# Mutating a nanobody against a Xanthomonadaceae solute-binding protein

The target is a solute-binding protein family 3/N-terminal domain-containing protein from Xanthomonadaceae.

Target sequence: MFIRTWLALLLLSLAACNGYPRDTEGSSERARETMRVGVSHDPPFVELRAGHDPTGSEIELVQAFARDRGYTVEWIADGHDELMTALLDYRLHMVVGGHTDDSPWKDVGWSRDFVLRDPDGTLARRRFALPPGENAWQLTLDRYLHTRERMLR

Starting nanobody, numbered sequentially along its chain: EVQLVESGGGLVQPGGSLRLSCAASGFTFNVYAMSWVRQAPGKGLEWIGRISIVGKTYYNPSLKSLVTISRDNSKNTLYLQMNSLRAEDTATYYCARVSLGVGDGDIEGLDYWGQGTTVTVSS

The predicted pose of the binder on its target:
Amino acid sequence: MFIRTWLALLLLSLAACNGYPRDTEGSSERARETMRVGVSHDPPFVELRAGHDPTGSEIELVQAFARDRGYTVEWIADGHDELMTALLDYRLHMVVGGHTDDSPWKDVGWSRDFVLRDPDGTLARRRFALPPGENAWQLTLDRYLHTRERMLR
Amino acid sequence: EVQLVESGGGLVQPGGSLRLSCAASGFTFNVYAMSWVRQAPGKGLEWIGRISIVGKTYYNPSLKSLVTISRDNSKNTLYLQMNSLRAEDTATYYCARVSLGVGDGDIEGLDYWGQGTTVTVSS
């Protein structure tokens, strides 16, 4: 009777942990040290200039997200295909810029869509690429994007 | 702190081969593209090539037949293999980390450099 009570409590604690969104590869935990963001040149959303931090409306959104969470951001530049390959290998937290509507990258965890306004007033529907199966990480970003969308209305 | 330490330089006869190594520490090596650059005595810096975070290589066309760049992310090490060396290949060889927005051949965008290792090709 006594041993079975302890086993039931242990199993309940394990089930509670398993029922919470979690990361397969620990992206949320690593982001608290440094959030690594791959950046593809894609003006006006992402503008890369040698020797300078990236700029653009997607960069501003990433910086706002990082400030909200207290993350330090490290910007990683390479070719777009190289960044996406590194993302799928869990070396990056996200890739911003360079995405197409019909992306050939089938295994990526896509963020929810968000809307940005170009300098010319044109609205663009965009998304960030995330590592697959990092469900707590994806939820963290998607909640931020959802809250942002409501605040802009 | 970011550190890059080259090794493997020395004296080699014309026609010889040499493999240089660059040991990286103080940063997450596998998320940075890396580059090799050389400087012959009394000359300016010459870009040799770049290796991407996934191992794809890009070379100075004038050196492409002489060199092979590789990396081992498990050892945090960058390599430069040189073959069929000539007297004009005498130089100090540097490894460097590629920063944001750097195009191929763009030396100004390399943010951290090693101390260099000297290769002398002489009979």
């Amino acid at each position: 009777m006594f041993i079975r009570t302890w086993l039931a409590l242990l199993l309940l604690s394990l089930a509670a942990c398993n029922g919470y969104p979690r990361d397969t590869e620990g992206s949320s935990e690593r982001a608290r040290e440094t959030m690594r963001v791959g950046v593809s040149h894609d003006p006006p959303f992402v503008e890369l200039r040698a020797g300078h931090d990236p700029t653009g409306s997607e960069i501003e959104l990433v910086q706002a997200f990082a400030r909200d969470r207290g993350y330090t951001v490290e910007w990683i530049a390479d070719g777009h295909d190289e960044l996406m390959t590194a993302l799928l290998d869990y070396r990056l937290h996200m890739v911003v810029g360079g995405h197409t509507d019909d992306s050939p990258w089938k295994d990526v965890g896509w963020s929810r869509d968000f809307v940005l306004r170009d300098p010319d007033g044109t609205l663009a529907r965009r998304r960030f690429a995330l590592p697959p199966g990092e469900n707590a990480w994806q939820l963290t970003l998607d909640r931020y994007l959802h809250t942002r969308e409501r605040m802009l209305r | 702190e970011v550190q890059l330490v080259e090794s493997g330089g020395g004296l080699v006869q014309p026609g010889g081969s040499l493999r240089l190594s660059c040991a990286a520490s103080g940063f997450t090596f596998n998320v940075y593209a890396m580059s090799w650059v050389r400087q012959a005595p009394g000359k300016g810096l010459e870009w040799i090539g770049r290796i991407s975070i996934v191992g794809k290589t890009y070379y100075n066309p004038s050196l492409k037949s002489l060199v092979t760049i590789s990396r081992d992310n498990s050892k945090n090490t960058l390599y430069l293999q040189m073959n069929s060396l000539r007297a004009e290949d005498t130089a100090t060889y540097y490894c460097a980390r590629v920063s944001l927005g750097v195009g191929d051949g763009d030396i100004e965008g390399l943010d951290y450099w090693g101390q260099g290792t000297t290769v002398t090709v002489s009979s």

Nothing here is measured in a lab: the structures are predicted, and each outcome is judged by a computed score for the interface.

## 1. Gly101

The first mutant has methionine in place of the nanobody's Gly101, and predicted binding is about level with the starting design, our reference. This CDR3 glycine grazes target Leu48, Arg49, Ala50 and Ala77. Methionine rests against target Asp78, to no evident benefit, and is not kept.

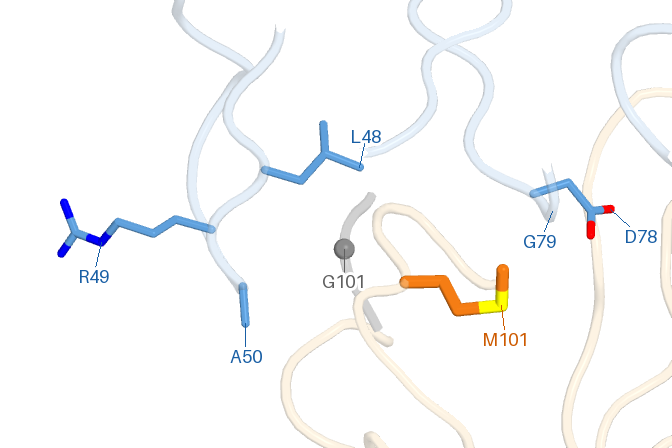
Methionine (orange) in place of Gly101 (gray), with target Leu48, Arg49, Ala50 and Asp78 in blue. Dashes in these pictures mark polar contacts in a single prediction; the text goes by what most predictions agree on, which may be fewer bonds.

## 2. Thr28

Isoleucine in place of Thr28, in CDR1, ties with the reference. Threonine lies against target Arg36 and hydrogen-bonds to it, while isoleucine has no hydroxyl and hardly reaches it. The bond seems dispensable, though threonine stays.

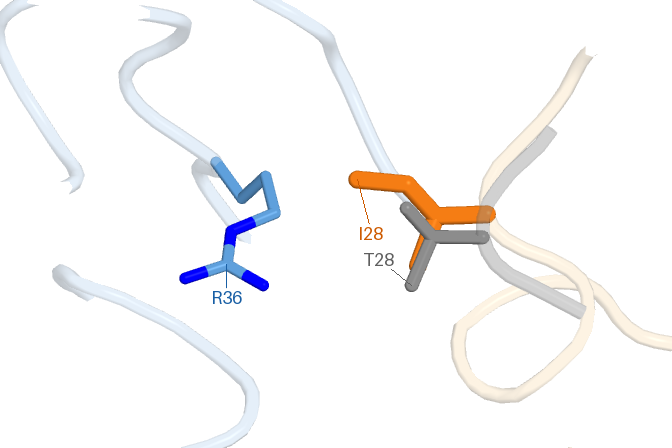
Isoleucine in place of Thr28, beside target Arg36.

## 3. Ser99

With threonine in place of Ser99, predicted binding is essentially unchanged. Serine skims target Gly51 and threonine skims target Ala77, so the added methyl group finds little to hold.

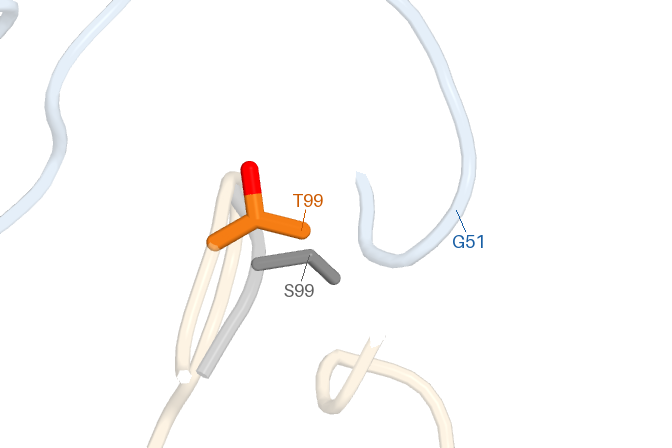
Threonine in place of Ser99, near target Gly51.

## 4. Gly101

Isoleucine in place of Gly101 is comparable by the score. It meets target Asp78, and binder Leu100 gains contact with target Leu48, Arg49 and Ala50. However, binder Arg50 loses its salt bridge to Asp78, perhaps cancelling those gains.

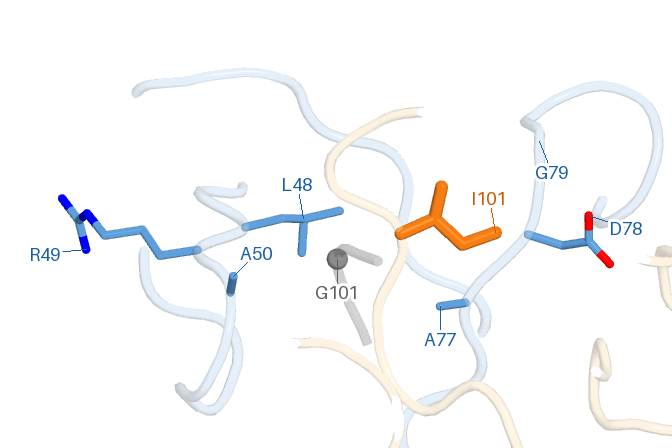
Isoleucine in place of Gly101, with target Leu48 to Ala50 and Ala77 to Gly79.

## 5. Ser52

Lysine in place of Ser52, in CDR2, makes predicted binding much weaker. Lysine keeps serine's contact with target Glu82 and adds a salt bridge to target Asp78. But binder Arg50 loses its own bridge to Asp78, and binder Tyr58 loses its hydrogen bond to Glu82. The long, charged chain probably disturbs neighbors that already serve this acidic patch.

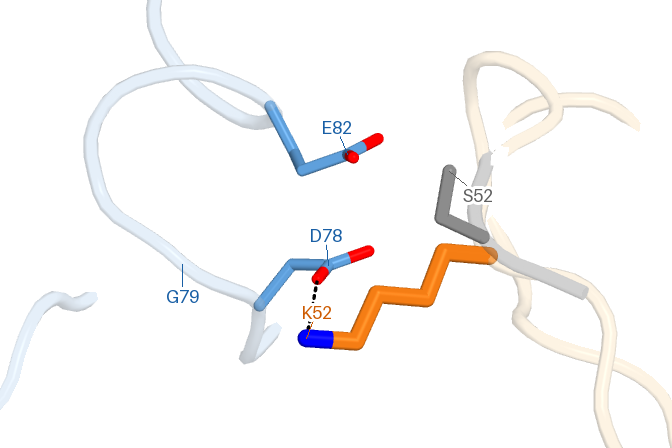
Lysine in place of Ser52, with target Asp78, Gly79 and Glu82.

## 6. Val102

Lysine in place of Val102 makes no real difference to the score. Valine only brushes target Ala50, and lysine finds no lasting partner, so this CDR3 position appears peripheral in the current reference.

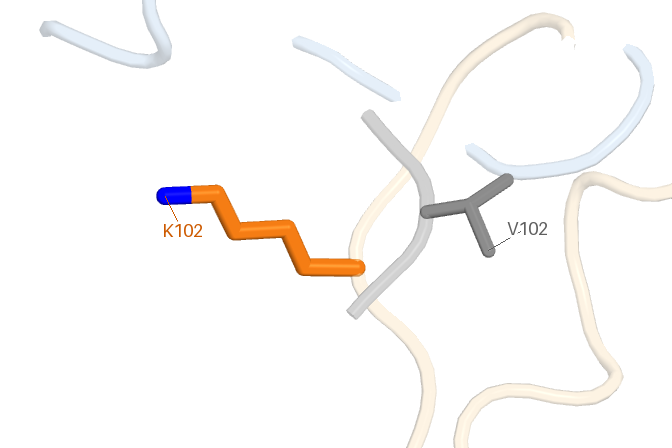
Lysine in place of Val102, with the old binder overlaid on the new pose and no target residue close enough to draw.

## 7. Ile53 and Lys56

This mutant combines asparagine in place of Ile53 with tyrosine in place of Lys56, and it is far inferior by the score. Ile53 nestles against target Asp78, Glu82 and Ala86, with backbone hydrogen bonds to Asp78 and Arg91, whereas Lys56 scarcely meets Glu82. The mutant has no reliable predicted placement, and this pair alone cannot separate the two effects.

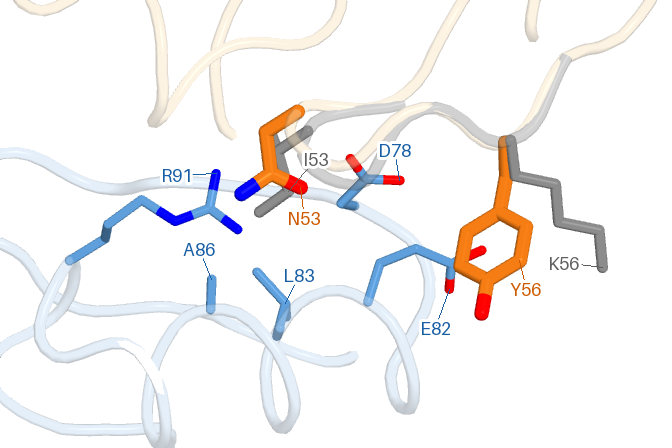
Asparagine in place of Ile53 and tyrosine in place of Lys56, overlaid on the earlier pose with target Asp78, Glu82, Ala86 and Arg91.

## 8. Thr28 and Ser52

With glutamine in place of Thr28 and tyrosine in place of Ser52, predicted binding is much weaker. The pose is too uncertain to show what becomes of their contacts with target Arg36 and Glu82. Crowding at position 52 would fit mutant 5, but neither mutation is tested alone.

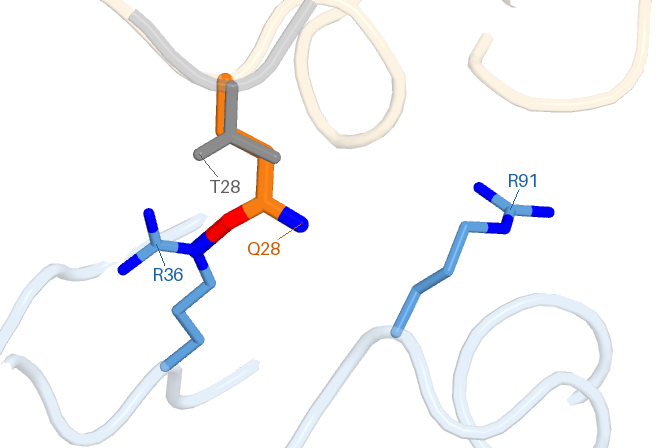
Glutamine in place of Thr28, with target Arg36 and Arg91.

## 9. Ile53

On its own, asparagine in place of Ile53 is far inferior by the score, again without a trustworthy pose. This mutation is thus enough to explain mutant 7. Asparagine is similar in size but polar, which suggests that the patch around target Ala86 needs a hydrophobic partner.

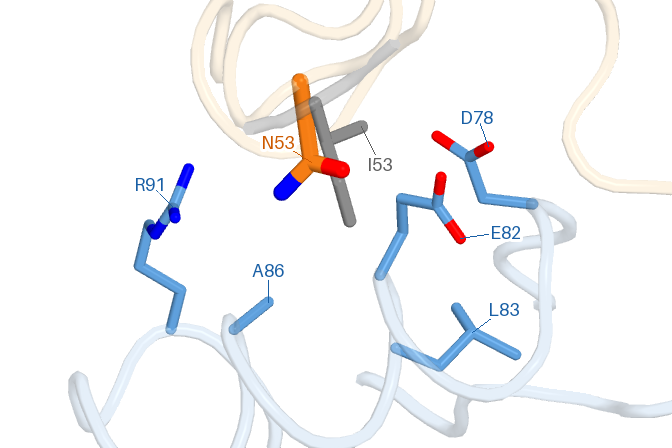
Asparagine in place of Ile53, overlaid on the earlier pose with target Asp78, Glu82, Leu83, Ala86 and Arg91.

## 10. Ile53

Leucine in place of Ile53 gives stronger predicted binding, and this mutant becomes the reference. Leucine retains the packing against target Asp78, Glu82 and Ala86 and the backbone hydrogen bonds to Asp78 and Arg91. The contacts therefore do not explain the gain, though leucine's different branching may fit more comfortably.

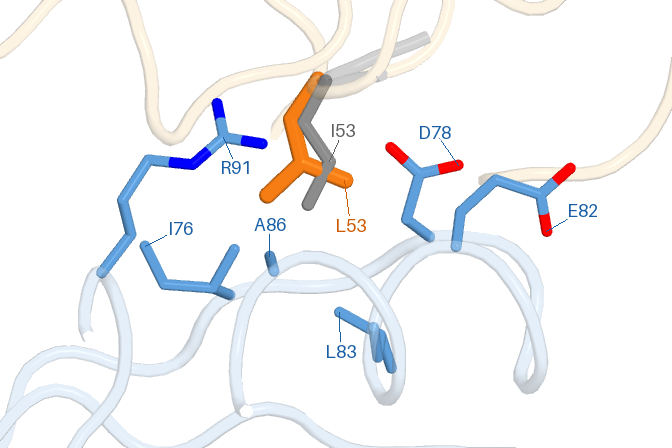
Leucine in place of Ile53, with target Asp78, Glu82, Leu83, Ala86 and Arg91.

## 11. Val54 and Val102

Tyrosine in place of Val54, together with phenylalanine in place of Val102, is far inferior to the new reference by the score. Val54 sits against Glu82, Thr85 and Ala86 on a target helix. Tyrosine trades Glu82 for target Arg91 and a hydrogen bond to Asp89, while the previously unengaged position 102 reaches target Ala77 and Asp78.

Meanwhile, binder Val31 loses target Arg36 and Ile76, and binder Leu53 loses Glu82. Either ring, or both, may be nudging the nanobody out of position.

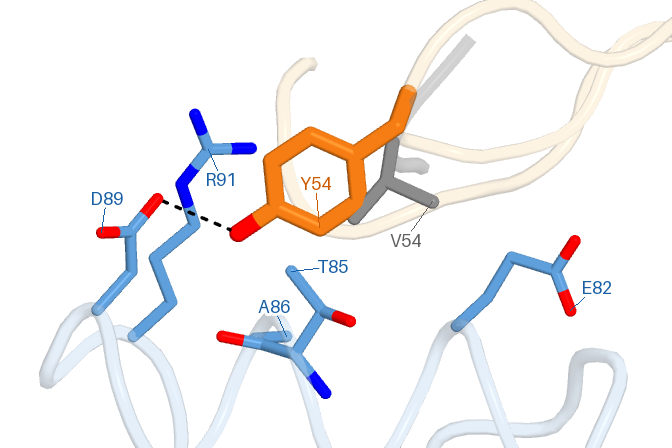
Tyrosine in place of Val54, with target Glu82, Thr85, Ala86, Asp89 and Arg91.

## 12. Val54

With lysine in place of Val54, predicted binding is much weaker, and no dependable pose emerges. A compact, nonpolar side chain probably suits the target helix at Thr85 and Ala86 better than a long, charged one.

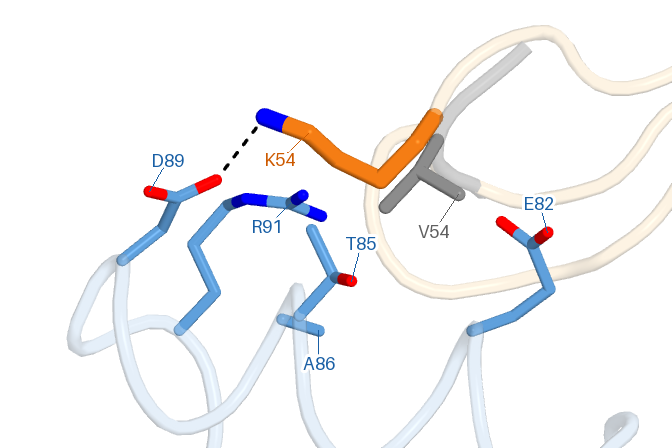
Lysine in place of Val54, with target Glu82, Thr85 and Ala86.

## 13. Gly101

Methionine in place of Gly101, now alongside Leu53, leaves predicted binding about the same. It exchanges a faint touch on target Ala50 for packing against target Asp78, and is not carried forward.

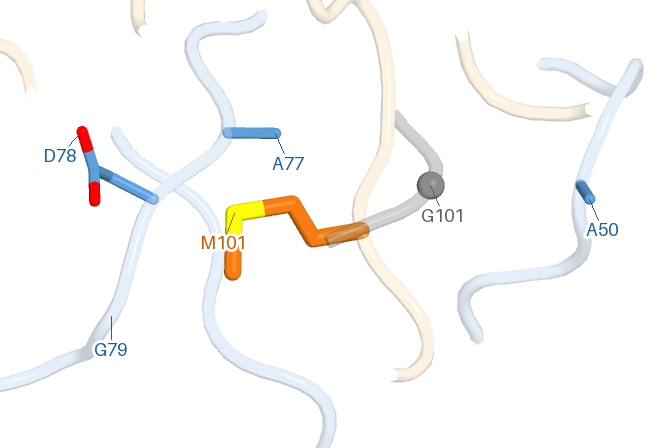
Methionine in place of Gly101, with target Ala50, Ala77, Asp78 and Gly79.

## 14. Glu108

Aspartate in place of Glu108 scores on a par with the reference. Both acids make only glancing contact with target Ala50 and Gly51, so shortening this CDR3 side chain seems to matter little.

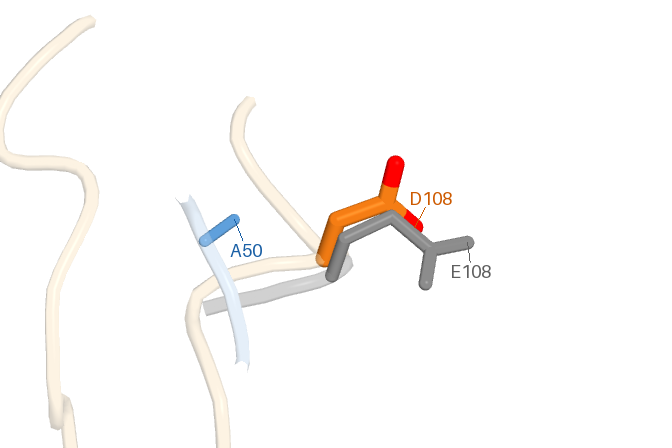
Aspartate in place of Glu108, near target Ala50.

## 15. Ala33 and Leu100

Glycine in place of Ala33, paired with threonine in place of Leu100, is superior by the score, and both mutations join the reference. Position 33 only grazes target Asp78 before and after. Leu100 leans on target Asp53, Pro54 and Ala77, whereas threonine hydrogen-bonds to the target backbone at Arg49 and Gly51.

Binder Glu108 also settles against target Ala50 and forms a backbone-to-backbone hydrogen bond with Gly51. Smaller residues may let CDR3 approach this target loop, but the credit cannot be divided between them.

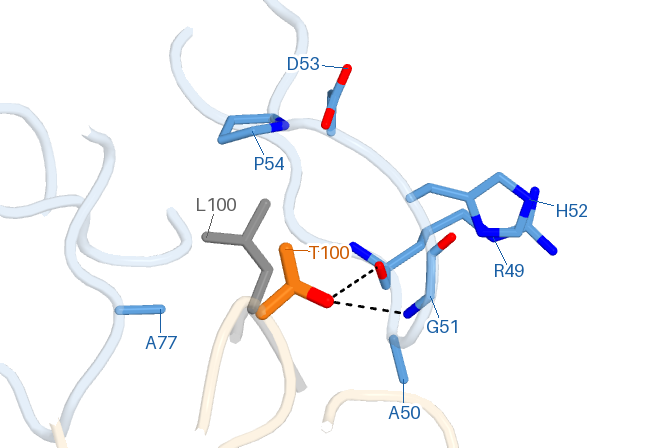
Threonine in place of Leu100, with target Arg49 to Pro54 and Ala77.

## 16. Val102

Aspartate in place of Val102 makes predicted binding much weaker. In this reference, valine presses against target Ala77 and Asp78, while aspartate only skims Leu48 and Asp78. Lost packing and repulsion between the acids are plausible causes. The lysine tolerated in mutant 6 has the opposite charge and replaces a valine that is hardly engaged.

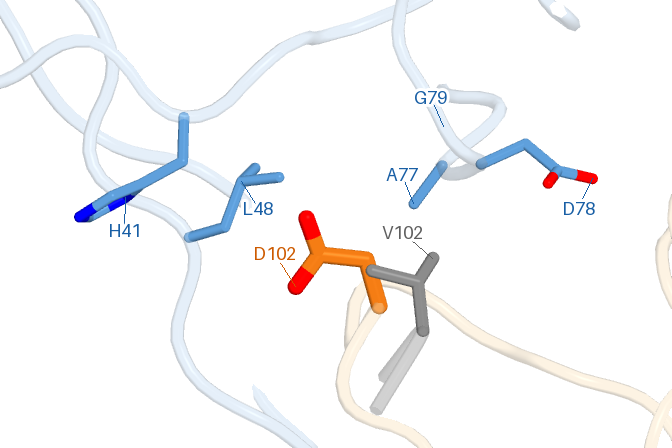
Aspartate in place of Val102, with target Leu48, Ala77 and Asp78.

## 17. Tyr32

A mutant with glycine in place of Tyr32 is far inferior by the score. The CDR1 tyrosine covers Glu74 and Ile76 on a target strand, and glycine holds no stable contact. A new hydrogen bond from binder Thr100 to the backbone of target His52 apparently cannot make up for the missing ring.

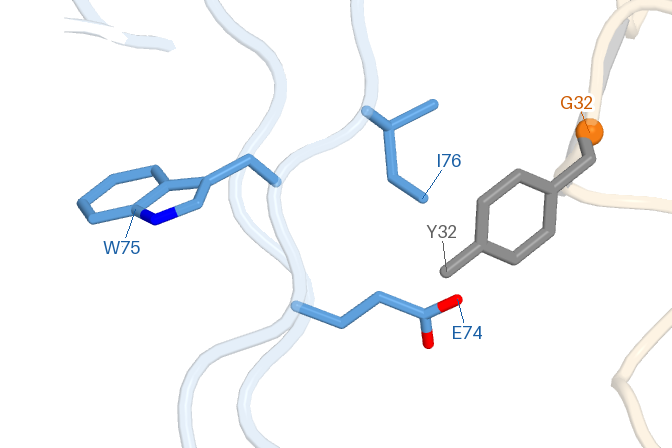
Glycine in place of Tyr32, with target Glu74, Trp75 and Ile76.

## 18. Gly101

With methionine in place of Gly101, now alongside Gly33, Leu53 and Thr100, predicted binding is stronger, and the mutation is kept. Glycine just brushes target Ala50, while methionine lies across target Ala77 and Asp78. Binder Thr100 swaps its hydrogen bonds for packing against target Arg49 and Ala50, and binder Val102 releases Ala77.

The same mutation is neutral in mutants 1 and 13, so the changes at positions 33 and 100 probably place the loop where methionine becomes useful.

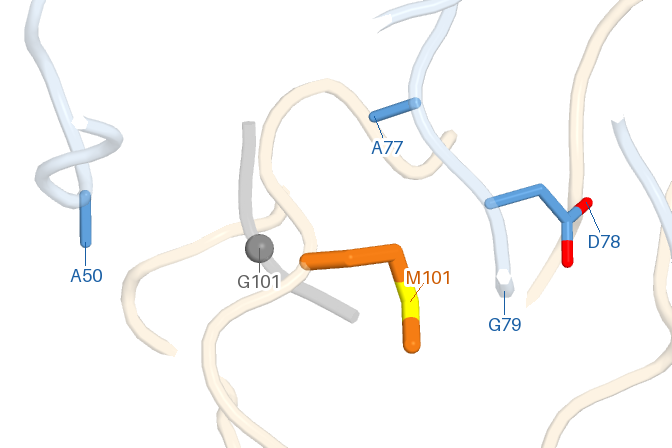
Methionine in place of Gly101, with target Ala50, Ala77, Asp78 and Gly79.

## What this target wants

The best design carries Gly33, Leu53, Thr100 and Met101. Its interface is confidently modelled, and its predicted binding is much stronger than the starting nanobody's.

Final sequence: EVQLVESGGGLVQPGGSLRLSCAASGFTFNVYGMSWVRQAPGKGLEWIGRISLVGKTYYNPSLKSLVTISRDNSKNTLYLQMNSLRAEDTATYYCARVSTMVGDGDIEGLDYWGQGTTVTVSS

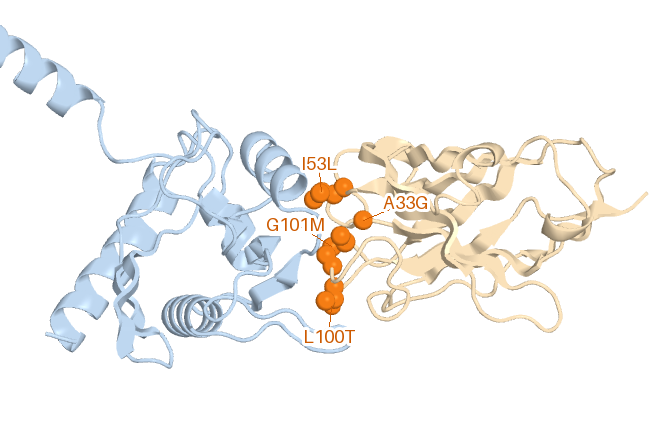
The final complex, with the target pale blue, the binder pale orange and side chains that differ from the start as orange spheres.

In CDR2, the predictions favor a hydrophobic residue at 53, preferably leucine, and a compact valine at 54, both against the target helix. A small serine at 52 appears to leave room for binder Arg50 and Tyr58 to pair with target Asp78 and Glu82.

In CDR1, they favor keeping the Tyr32 ring on target Glu74 and Ile76, with binder Val31 beside it, while position 28 tolerates losing its hydrogen bond. In CDR3, they favor Thr100 against the target's Arg49 and Ala50, introduced together with Gly33, and in that setting Met101 across target Ala77 and Asp78.

They argue against a polar residue at 53, lysine at 52 or 54, removing the ring at 32, and an acid at 102 near target Asp78. They also suggest caution with any large side chain that gains a contact at the expense of its neighbors.